Q: What is the starting design, and how does it sit on its target?

A: It is an antibody Fv against a PRC-barrel domain-containing protein. The structures and binding effects described here are all computed, and only experiments could confirm them.

Target: MSDNIWGYQETSGHAAGADLIGYKVEATDGHIGKVDKHSDEVDSAYLVVDTGVWIFGKHVLLPAGTVQSIDADEQKIFVNLTKEQIKESPEFDKDKHVGDTGYHQQVGEYYNRNRSA

Starting Fv: VH: DVQLQESGPSLVKPSQTLSLTCSVTGDSITDHFWSWIRKFPGNRLEYMGYVSSTGKTAYNPSLKSRISITRDTSKNQYYLDLNSVTTEDTATYYCANLSGAYWGQGTLVTVSA VL: DIVLTQSPATLSVTPGNSVSLSCRASQSVEDNLHWYQQKSHESPRLLIKAASERVSGIPSRFSGSGSGTDFTLSINSVETEDFGMYFCQQDYGNPDTFGGGTKLEIK

Here is the predicted structure of the unmutated complex.
């Protein structure tokens, strides 16, 4: 019960201090966008992903624990989620929800219920 | 309603720097990614690079020693500088926000003596 | 760089007939392949995203299929406004790349 969804898994290949802005993010079944911003704060690490044309004009917030692997050579991030799981997540408002503990709790609960092992 | 408009000279001499401005209205350049793309005679398109919402840049490796993308957030503009141009840099240059599928109208830049 | 090869280079069609345009990638791009239309003196217009997802406002006669390396844009019952250039684009690899285009022209 102690998995912290707000931390990178050891198997992800995340390097401390890495700049992930611009990395292309892939779900298990397709492309979801590019990293717009990220935070590596302890127990509160996440990606803000610009979804591009997938969800026009929208961003999504992905807790670091959803990251399966990071390929620094190709600048890609693979998440262990489907596009539908991400689309059905609590709606993210980039102007209100960054740093909002209520939203973080909501989205953390969602992904804890819905993430694959 | 997002609009992008390229501006700059239409003629540049070889070995000089090609400099273009993209003026953005309807959205802030501190949101999303903002790109430059060019179309050569013969209809070949080439992705040149971007500036991110935070000012980070990434460039096509084929251009890396010659390209610079910068921005001025107070004017909501971003810029392309391409150094040491040759006639092979003659193209129509577009600024674009690919996240929203918004493109400028394009500006033809001819490189000739 | 991931090379996108479009065929045919030119496709002549009588309005009302259907056509298929091909885009082949030099390596898998999964579903990360998009189709644009560009008419004379216009900017590119996105038609199909993620191989098969039609953009809102694009007529239903446009459809996309494929994954990995082989992709097709289909236009059922071509209309006169459909003539122009069609490009595929991938943004799976770095840099983004475009195909060489297919010119759709009246027969």
């Amino acid at each position: 019960m102690s998995d912290n969804i707000w931390g990178y898994q050891e198997t992800s290949g995340h390097a401390a201090g890495a700049d992930l802005i611009g990395y292309k993010v892939e779900a298990t079944d397709g492309h979801i966008g590019k990293v717009d911003k990220h935070s590596d704060e302890v127990d509160s690490a996440y990606l803000v992903v610009d979804t591009g044309v997938w969800i026009f004009g929208k961003h999504v917030l992905l807790p670091a624990g959803t990251v399966q692997s990071i390929d620094a050579d190709e600048q890609k991030i693979f998440v262990n989620l489907t596009k539908e799981q991400i689309k059905e997540s609590p709606e993210f408002d980039k102007d209100k929800h960054v740093g909002d503990t209520g939203y973080h709790q909501q989205v953390g609960e969602y992904y804890n219920r819905n993430r694959s092992a | 309603d997002v609009q992008l408009q390229e501006s700059g000279p239409s003629l540049v001499k070889p070995s000089q720097t090609l400099s273009l401005t993209c003026s953005v209205t309807g959205d802030s350049i501190t949101d999303h990614f903002w790109s430059w793309i060019r179309k050569f005679p013969g209809n070949r398109l080439e992705y040149m690079g971007y500036v991110s919402s935070t000012g980070k840049t990434a460039y096509n490796p084929s251009l890396k020693s010659r390209i610079s993308i910068t921005r001025d957030t107070s004017k909501n503009q971003y810029y392309l500088d391409l150094n040491s141009v040759t006639t092979e840099d003659t193209a129509t240059y577009y600024c674009a926000n690919l996240s929203g599928a918004y493109w400028g109208q394009g500006t033809l830049v001819t490189v000739s003596a | 760089d991931i090379v996108l090869t479009q065929s045919p280079a030119t496709l002549s069609v009588t309005p009302g007939n259907s056509v298929s345009l091909s885009c082949r990638a030099s390596q898998s791009v999964e579903d990360n392949l998009h189709w644009y239309q560009q008419k004379s003196h216009e900017s590119p217009r996105l038609l199909i995203k993620a191989a098969s997802e039609r953009v809102s406002g694009i007529p239903s006669r446009f459809s996309g299929s494929g994954s990995g390396t082989d992709f097709t844009l289909s236009i059922n019952s071509v209309e006169t406004e459909d003539f122009g250039m069609y490009f595929c684009q991938q943004d799976y690899g770095n840099p983004d790349t475009f195909g060489g285009g297919t010119k759709l022209e009246i027969k």

Numbering runs sequentially along each chain. Heavy-chain Phe33 lies against target Gly22, Asp50 and the strand from Lys34 to Asp36, while heavy-chain CDR3 meets the loop around target Val53. Light-chain CDR3 gathers around target Lys24, and light-chain CDR1 faces target Glu26 and His31. This design is the first reference against which variants are judged.

Q: Are heavy-chain Phe33Asn and light-chain Asp31Ser predicted to be deleterious to binding?

A: Yes, severely, and no reliable pose emerges. Asparagine probably cannot cover the patch under the phenylalanine ring, while serine lacks the charge that pairs light-chain Asp31 with target Lys83. Either loss could be responsible.

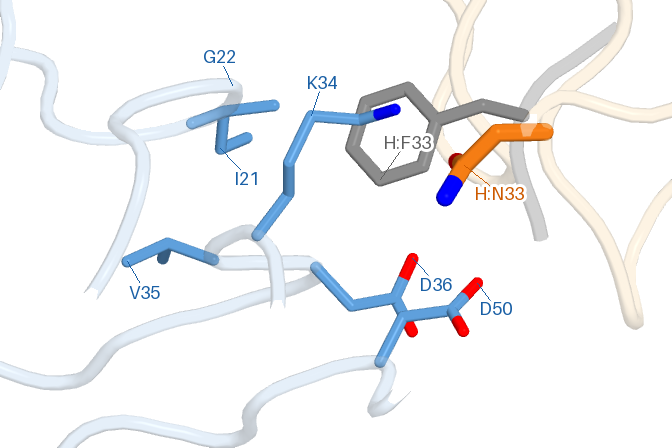
Heavy-chain Phe33Asn is overlaid on the reference pose near target Gly22, Lys34 and Asp36, with the old side chain gray, the new one orange and target residues blue. These views use one predicted model apiece and draw its polar contacts as dashes; some don't hold up in repeat predictions, and the text doesn't count them.

Q: Is a variant with heavy-chain Phe33Asn and Ser99Gly plus light-chain Asp91Gln and Asn94Asp worth pursuing?

A: No, it is predicted to bind far worse, and its placement is uncertain. Besides losing the ring, it drops the Ser99 hydroxyl that bonds to target Asp50 and alters two residues that hydrogen-bond to target Lys24.

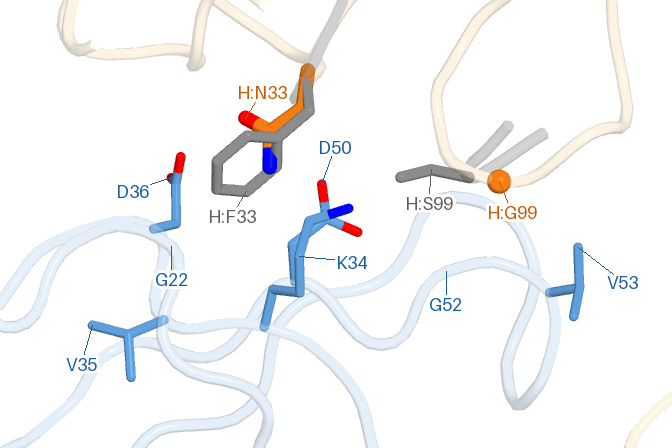
Heavy-chain Phe33Asn and Ser99Gly are overlaid on the reference pose near target Lys34, Asp50 and Val53.

Q: If we make heavy-chain His32Tyr and light-chain Asp91Tyr, do we lose affinity?

A: Yes, predicted affinity falls sharply, with no dependable pose. In the reference, His32 hydrogen-bonds to target Asp50, and the Asp91 backbone to target Lys24. Bulky tyrosines may crowd either site.

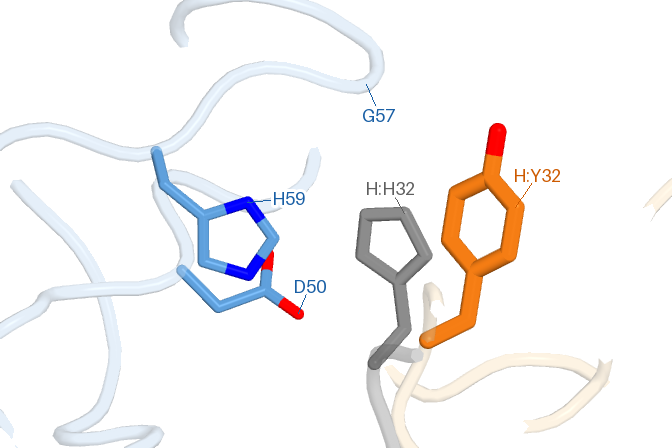
Heavy-chain His32Tyr is overlaid on the reference pose beside target Asp50, Gly57 and His59.

Q: Do heavy-chain Gly100Arg and light-chain Tyr92Trp harm binding?

A: No, they are predicted to be advantageous, and this variant becomes the reference. Trp92 keeps the tyrosine's contacts with target Glu26 and Lys76, perhaps covering them more fully. Arg100 only grazes target Phe56 and Gly57, and heavy-chain Ser99 loses its contacts with target Gly52 and Val53. The contacts do not readily explain the gain.

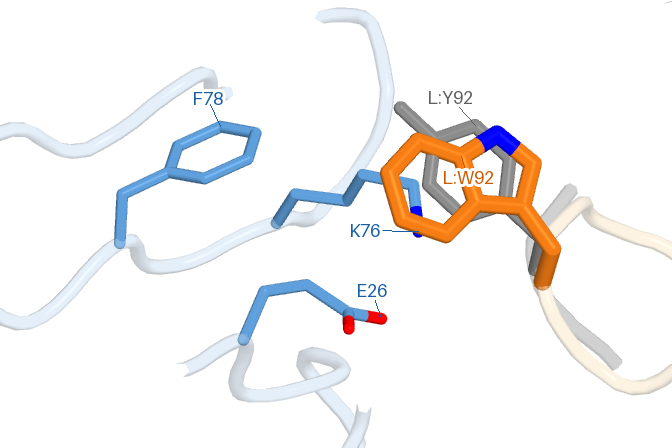
Light-chain Tyr92Trp is shown with target Glu26, Lys76 and Phe78.

Q: Is it worth pursuing heavy-chain Lys56Arg, Ser99Leu and Ala101Gly with light-chain Asn32Met?

A: No, modelled binding is much worse. Arg56 keeps the salt bridge to target Asp19 but loses lysine's packing and hydrogen bond with target Ile21. Met32 gives up hydrogen bonds to target Glu26 and His31, and Gly101 no longer reaches target Phe56. Leu99 trades its predecessor's bond to target Asp50 for packing there and on target Lys34, but the losses seem to dominate.

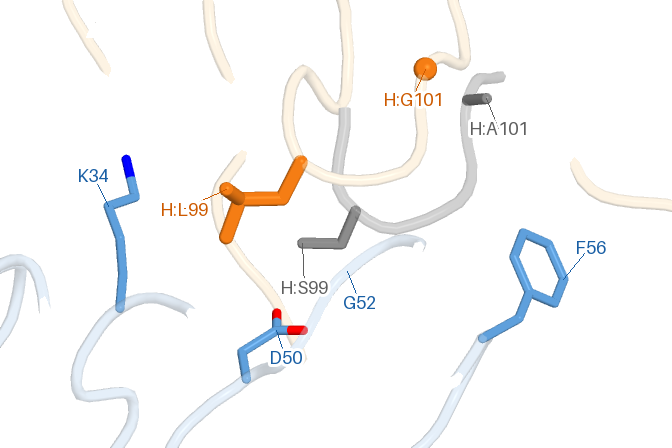
Heavy-chain Ser99Leu and Ala101Gly are shown with target Lys34, Asp50 and Phe56.

Q: Do we lose affinity with heavy-chain Phe33Trp, Lys56Arg and Ser99Asp plus light-chain Asn32Trp?

A: Yes, a large drop is predicted, and the pose is unresolved. Trp33 may be too big for the phenylalanine's site, and Asp99 would put a negative charge beside target Asp50. The four mutations cannot be judged separately here.

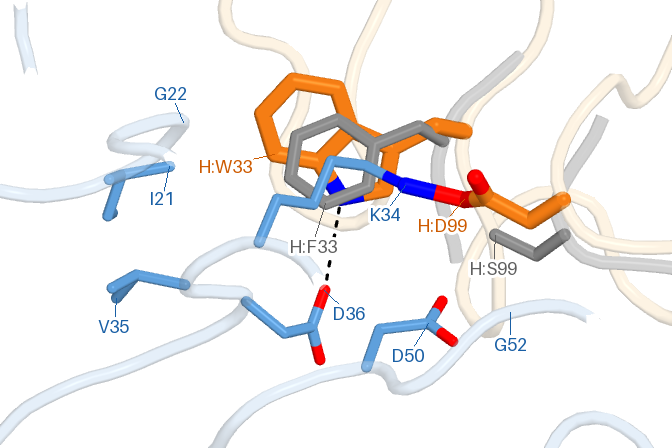
Heavy-chain Phe33Trp and Ser99Asp are shown with target Gly22, Lys34 and Asp50.

Q: Are light-chain Asp91Thr and Gly93Ala deleterious?

A: Yes, binding is predicted to weaken. Thr91 preserves the backbone hydrogen bond to target Lys24, but Ala93 loses the one glycine makes. Glycine may permit a loop shape that other residues disfavor, and removing an acid near the lysine could also matter.

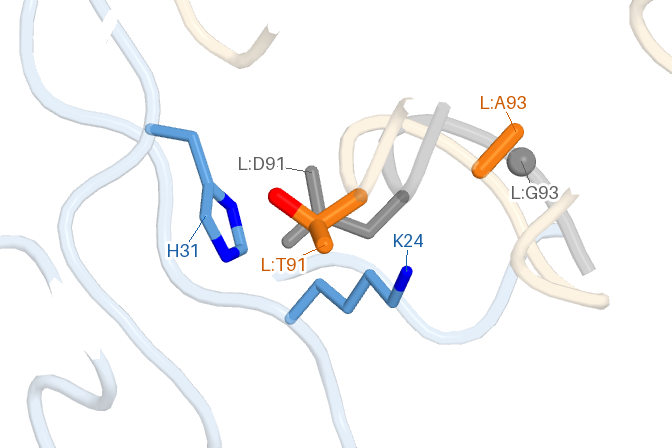
Light-chain Asp91Thr and Gly93Ala are shown with target Lys24 and His31.

Q: Is a variant combining heavy-chain Asp31Gln and Ala101Phe with light-chain Asn32Tyr and Glu53Trp worth pursuing?

A: No, it is expected to bind far worse and has no trustworthy pose. Neutral Gln31 cannot keep the salt bridge to target Lys94, and Tyr32 replaces a residue bonded to target Glu26 and His31. Three new aromatic side chains may also be hard to accommodate together.

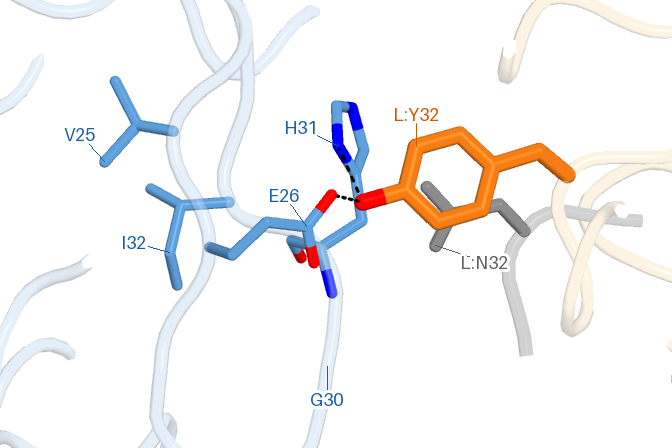
Light-chain Asn32Tyr is shown with target Val25, Glu26 and His31.

Q: If we make heavy-chain Leu98Asp and Ser99Thr with light-chain Trp92Lys and Asp96Glu, does affinity suffer?

A: Yes, heavily, according to the prediction. Asp98 brings like charge close to target Asp50, and Thr99 loses the hydrogen bond to it. Lys92 pairs with target Glu26 but gives up aromatic packing and sits near the positive target Lys76. Glu96 drops the salt bridge to target Lys24. One new charge pair apparently cannot offset all this.

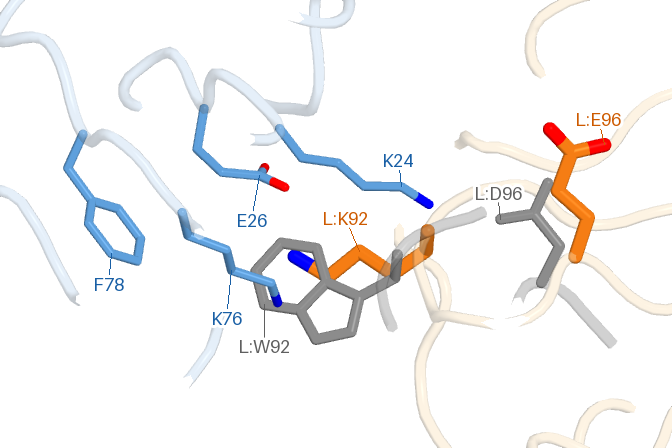
Light-chain Trp92Lys and Asp96Glu are shown with target Lys24, Glu26 and Lys76.

Q: Are heavy-chain Phe33Ile and Thr54Leu detrimental to binding?

A: Yes, strongly so in the prediction, which finds no convincing pose. Isoleucine is hydrophobic but lacks the flat face that phenylalanine lays on the target strand. Leucine may also fit poorly where Thr54 rests on target Ile21 and Lys37.

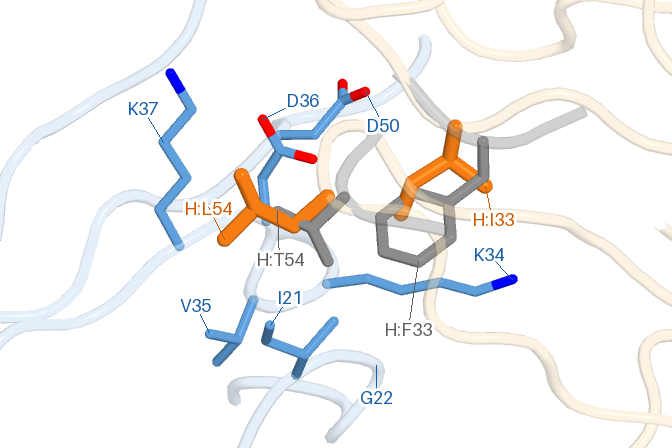
Heavy-chain Phe33Ile and Thr54Leu are overlaid on the reference pose near target Ile21, Lys34 and Lys37.

Q: Is the heavy-chain variant Asp31Glu, His32Tyr, Phe33Leu and Ser53Asn worth pursuing?

A: No, computed binding is far poorer, and its position on the target is unclear. The original residues contact target Lys94, Asp50, Lys34 and Asp36, respectively. These fairly conservative swaps may together spoil a close fit.

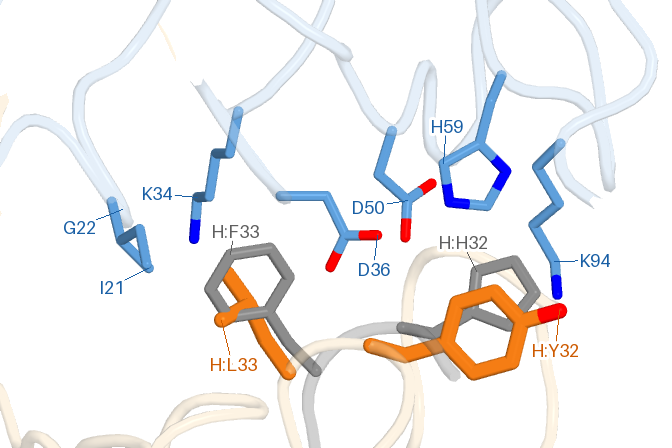
Heavy-chain His32Tyr and Phe33Leu are overlaid on the reference pose near target Lys34, Asp50 and His59.

Q: Do we lose affinity with heavy-chain Phe33Leu and Ser99Asp plus light-chain Asn32Asp and Gly93Tyr?

A: Yes, predicted affinity plunges. Leu33 touches target Gly22 but no longer covers the neighboring strand. Asp99 gains a salt bridge to target Lys34, yet lies near target Asp50, and Asp32 likewise faces target Glu26, so both probably meet repulsion. Tyr93 reaches target Glu74 but loses the backbone bond to target Lys24.

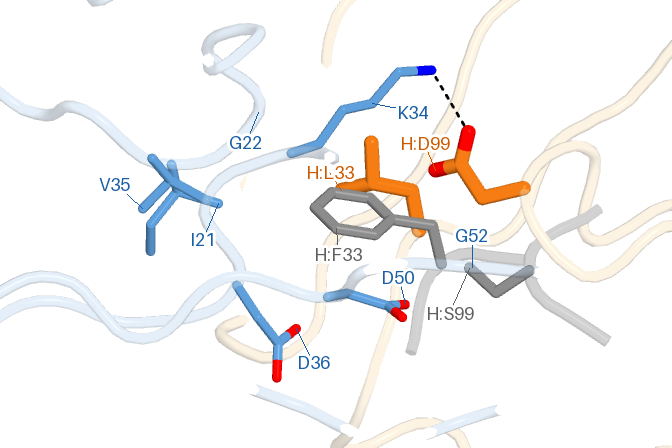
Heavy-chain Phe33Leu and Ser99Asp are shown with target Gly22, Lys34 and Asp50.

Q: Is heavy-chain Ser99Leu with light-chain Glu30Lys, Asn32Trp and Glu53Ile deleterious?

A: No, it is predicted to be advantageous, and all four mutations enter the reference. Lys30 turns a like-charge encounter with target Glu26 into a salt bridge. Trp32 still hydrogen-bonds to that glutamate and spreads over target Lys24, Val25, His31 and Gly33. Leu99 packs against target Lys34 and Asp50 and restores the backbone bond to target Val53, while Ile53 only brushes the target. Leu99 and Trp32 each appear in an earlier, poorer variant, so the accompanying mutations evidently matter.

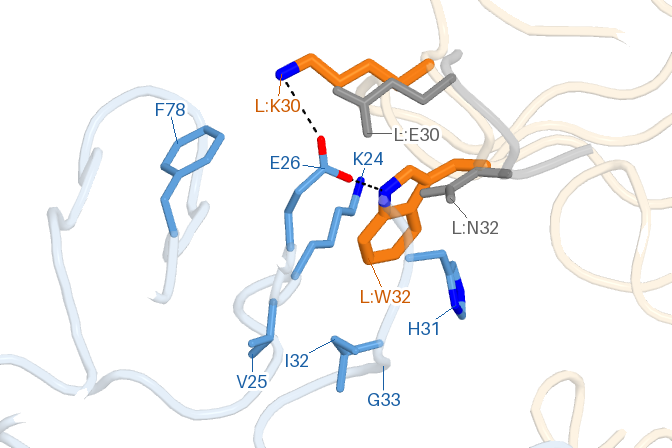
Light-chain Asn32Trp and Glu30Lys are shown with target Lys24, Glu26 and His31.

Q: Is a variant with heavy-chain Asp31Gly and Leu99Gln plus light-chain Asp91Asn and Asn94Ser worth pursuing?

A: No, it is predicted to bind much worse, without a settled pose. Gly31 cannot pair with target Lys94, and Gln99 puts a polar group where leucine packs. Ser94 may be too short to keep asparagine's bonds to target Lys24 and Glu74.

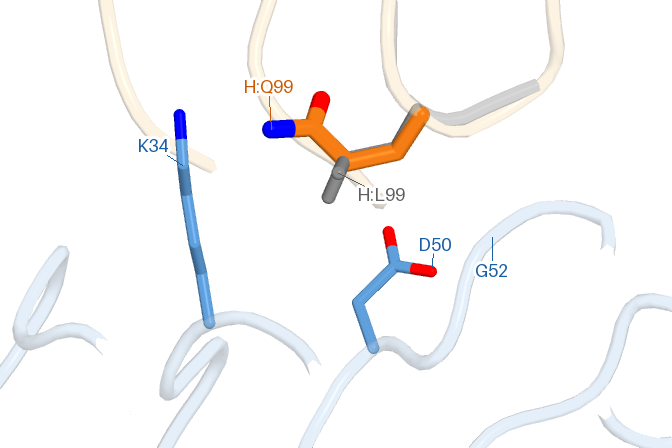
Heavy-chain Leu99Gln is overlaid on the reference pose near target Lys34, Asp50 and Gly52.

Q: If we make heavy-chain Trp34Tyr and Ala101Gly with light-chain Lys49Ala and Val55Ile, do we lose affinity?

A: No, we are predicted to gain it, and this becomes the reference. The longer Ile55 rests against target Val53, which valine only skims, while Ala49 largely withdraws from it. Exchanging a charged neighbor for a hydrophobic one plausibly suits that valine. Tyr34 and Gly101 make no lasting target contact, so any contribution from them is probably indirect.

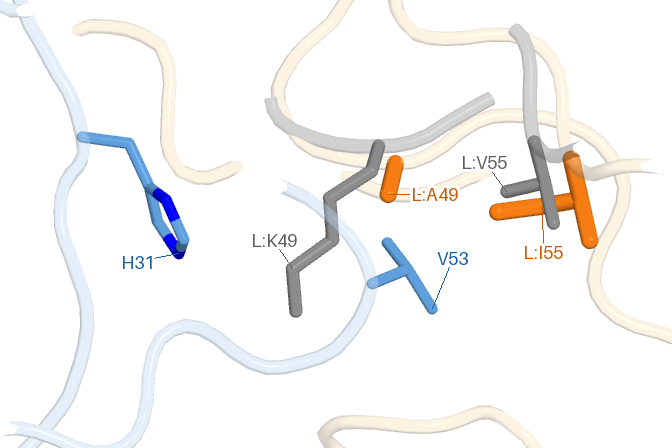
Light-chain Lys49Ala and Val55Ile are shown with target His31 and Val53.

Q: Are heavy-chain Leu99Ser and Arg100Tyr with light-chain Lys30Glu and Trp32Ala deleterious?

A: Yes, modelled binding is weaker. In the current reference, Arg100 forms a salt bridge with target Asp50; tyrosine loses it, though it packs on target Phe56 and Gly57. Ser99 trades packing for a hydrogen bond to that aspartate. Glu30 again sets like charge against target Glu26, and Ala32 retains only the contact with target His31.

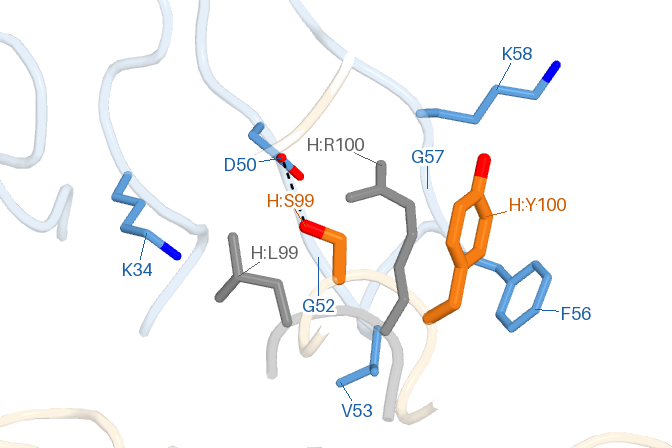
Heavy-chain Arg100Tyr and Leu99Ser are shown with target Asp50, Phe56 and Gly57.

Q: Is it worth pursuing heavy-chain Thr30Ser and Arg100Phe with light-chain Gly93Asn and Asp96Leu?

A: No, it is expected to bind worse. Phe100 lies along the loop around target Val53 but cannot pair with target Asp50. Asn93 bonds to target Lys76, while light-chain residues 91 to 93 all lose their backbone bonds to target Lys24. Positions 30 and 96 have little contact to lose.

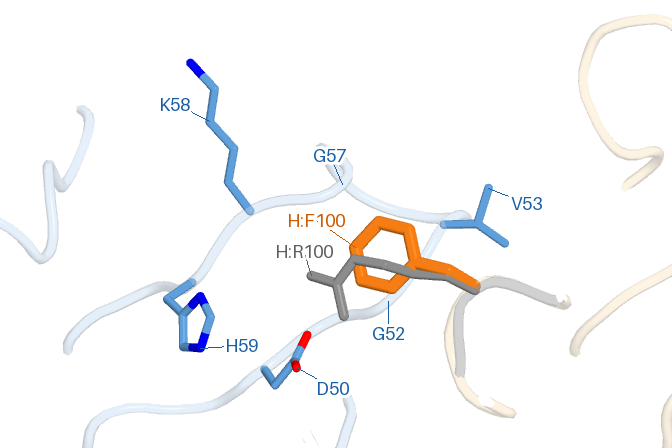
Heavy-chain Arg100Phe is shown with target Asp50, Val53 and Gly57.

Q: Does affinity fall with heavy-chain Thr30Gln, Tyr50Ala and Leu99His plus light-chain Ile53Asn?

A: Yes, steeply, in the prediction. His99 keeps contact with target Lys34 and Val53 but leaves target Asp50, and polar Asn53 loosens the packing on target Trp54. Heavy-chain Phe33, though unchanged, loses target Ile21, Val35 and Asp36. Tyr50 itself scarcely meets the target, so it may serve to support that ring.

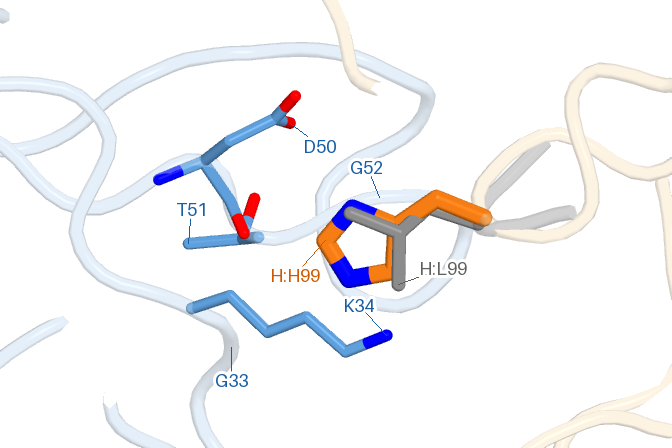
Heavy-chain Leu99His is shown with target Lys34, Asp50 and Gly52.

Q: Which design is best overall?

A: It is the reference carrying heavy-chain Trp34Tyr, Ser99Leu, Gly100Arg and Ala101Gly, with light-chain Glu30Lys, Asn32Trp, Lys49Ala, Glu53Ile, Val55Ile and Tyr92Trp. It is predicted to bind far better than the start, through a confidently modelled interface.

Final Fv: VH: DVQLQESGPSLVKPSQTLSLTCSVTGDSITDHFYSWIRKFPGNRLEYMGYVSSTGKTAYNPSLKSRISITRDTSKNQYYLDLNSVTTEDTATYYCANLLRGYWGQGTLVTVSA VL: DIVLTQSPATLSVTPGNSVSLSCRASQSVKDWLHWYQQKSHESPRLLIAAASIRISGIPSRFSGSGSGTDFTLSINSVETEDFGMYFCQQDWGNPDTFGGGTKLEIK

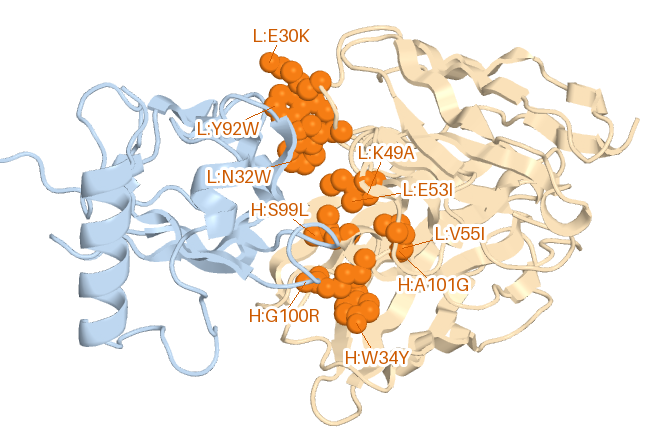
The final complex is shown with the target pale blue, the binder pale orange and side chains that differ from the start as orange spheres.

Q: What does this target want from a binder?

A: No mutation appears alone, so individual preferences are inferences. On the heavy chain, the predictions favor Phe33 against the target strand from Lys34 to Asp36; every variant replacing it fares far worse. They also favor hydrophobic Leu99 over target Lys34 and Asp50, and well-paired charges: Arg100 with target Asp50, Asp31 with target Lys94, and Lys56 with target Asp19.

On the light chain, they favor broad tryptophan rings at 32 and 92, lysine at 30 beside target Glu26, and isoleucines at 53 and 55 against target Trp54 and Val53. Asp91, Gly93 and Asn94 are best kept for the hydrogen bonds around target Lys24.

The predictions argue against adding acids near target Asp50 or Glu26, giving light-chain position 93 a side chain, and trimming residues that may support the main contacts, such as heavy-chain Tyr50.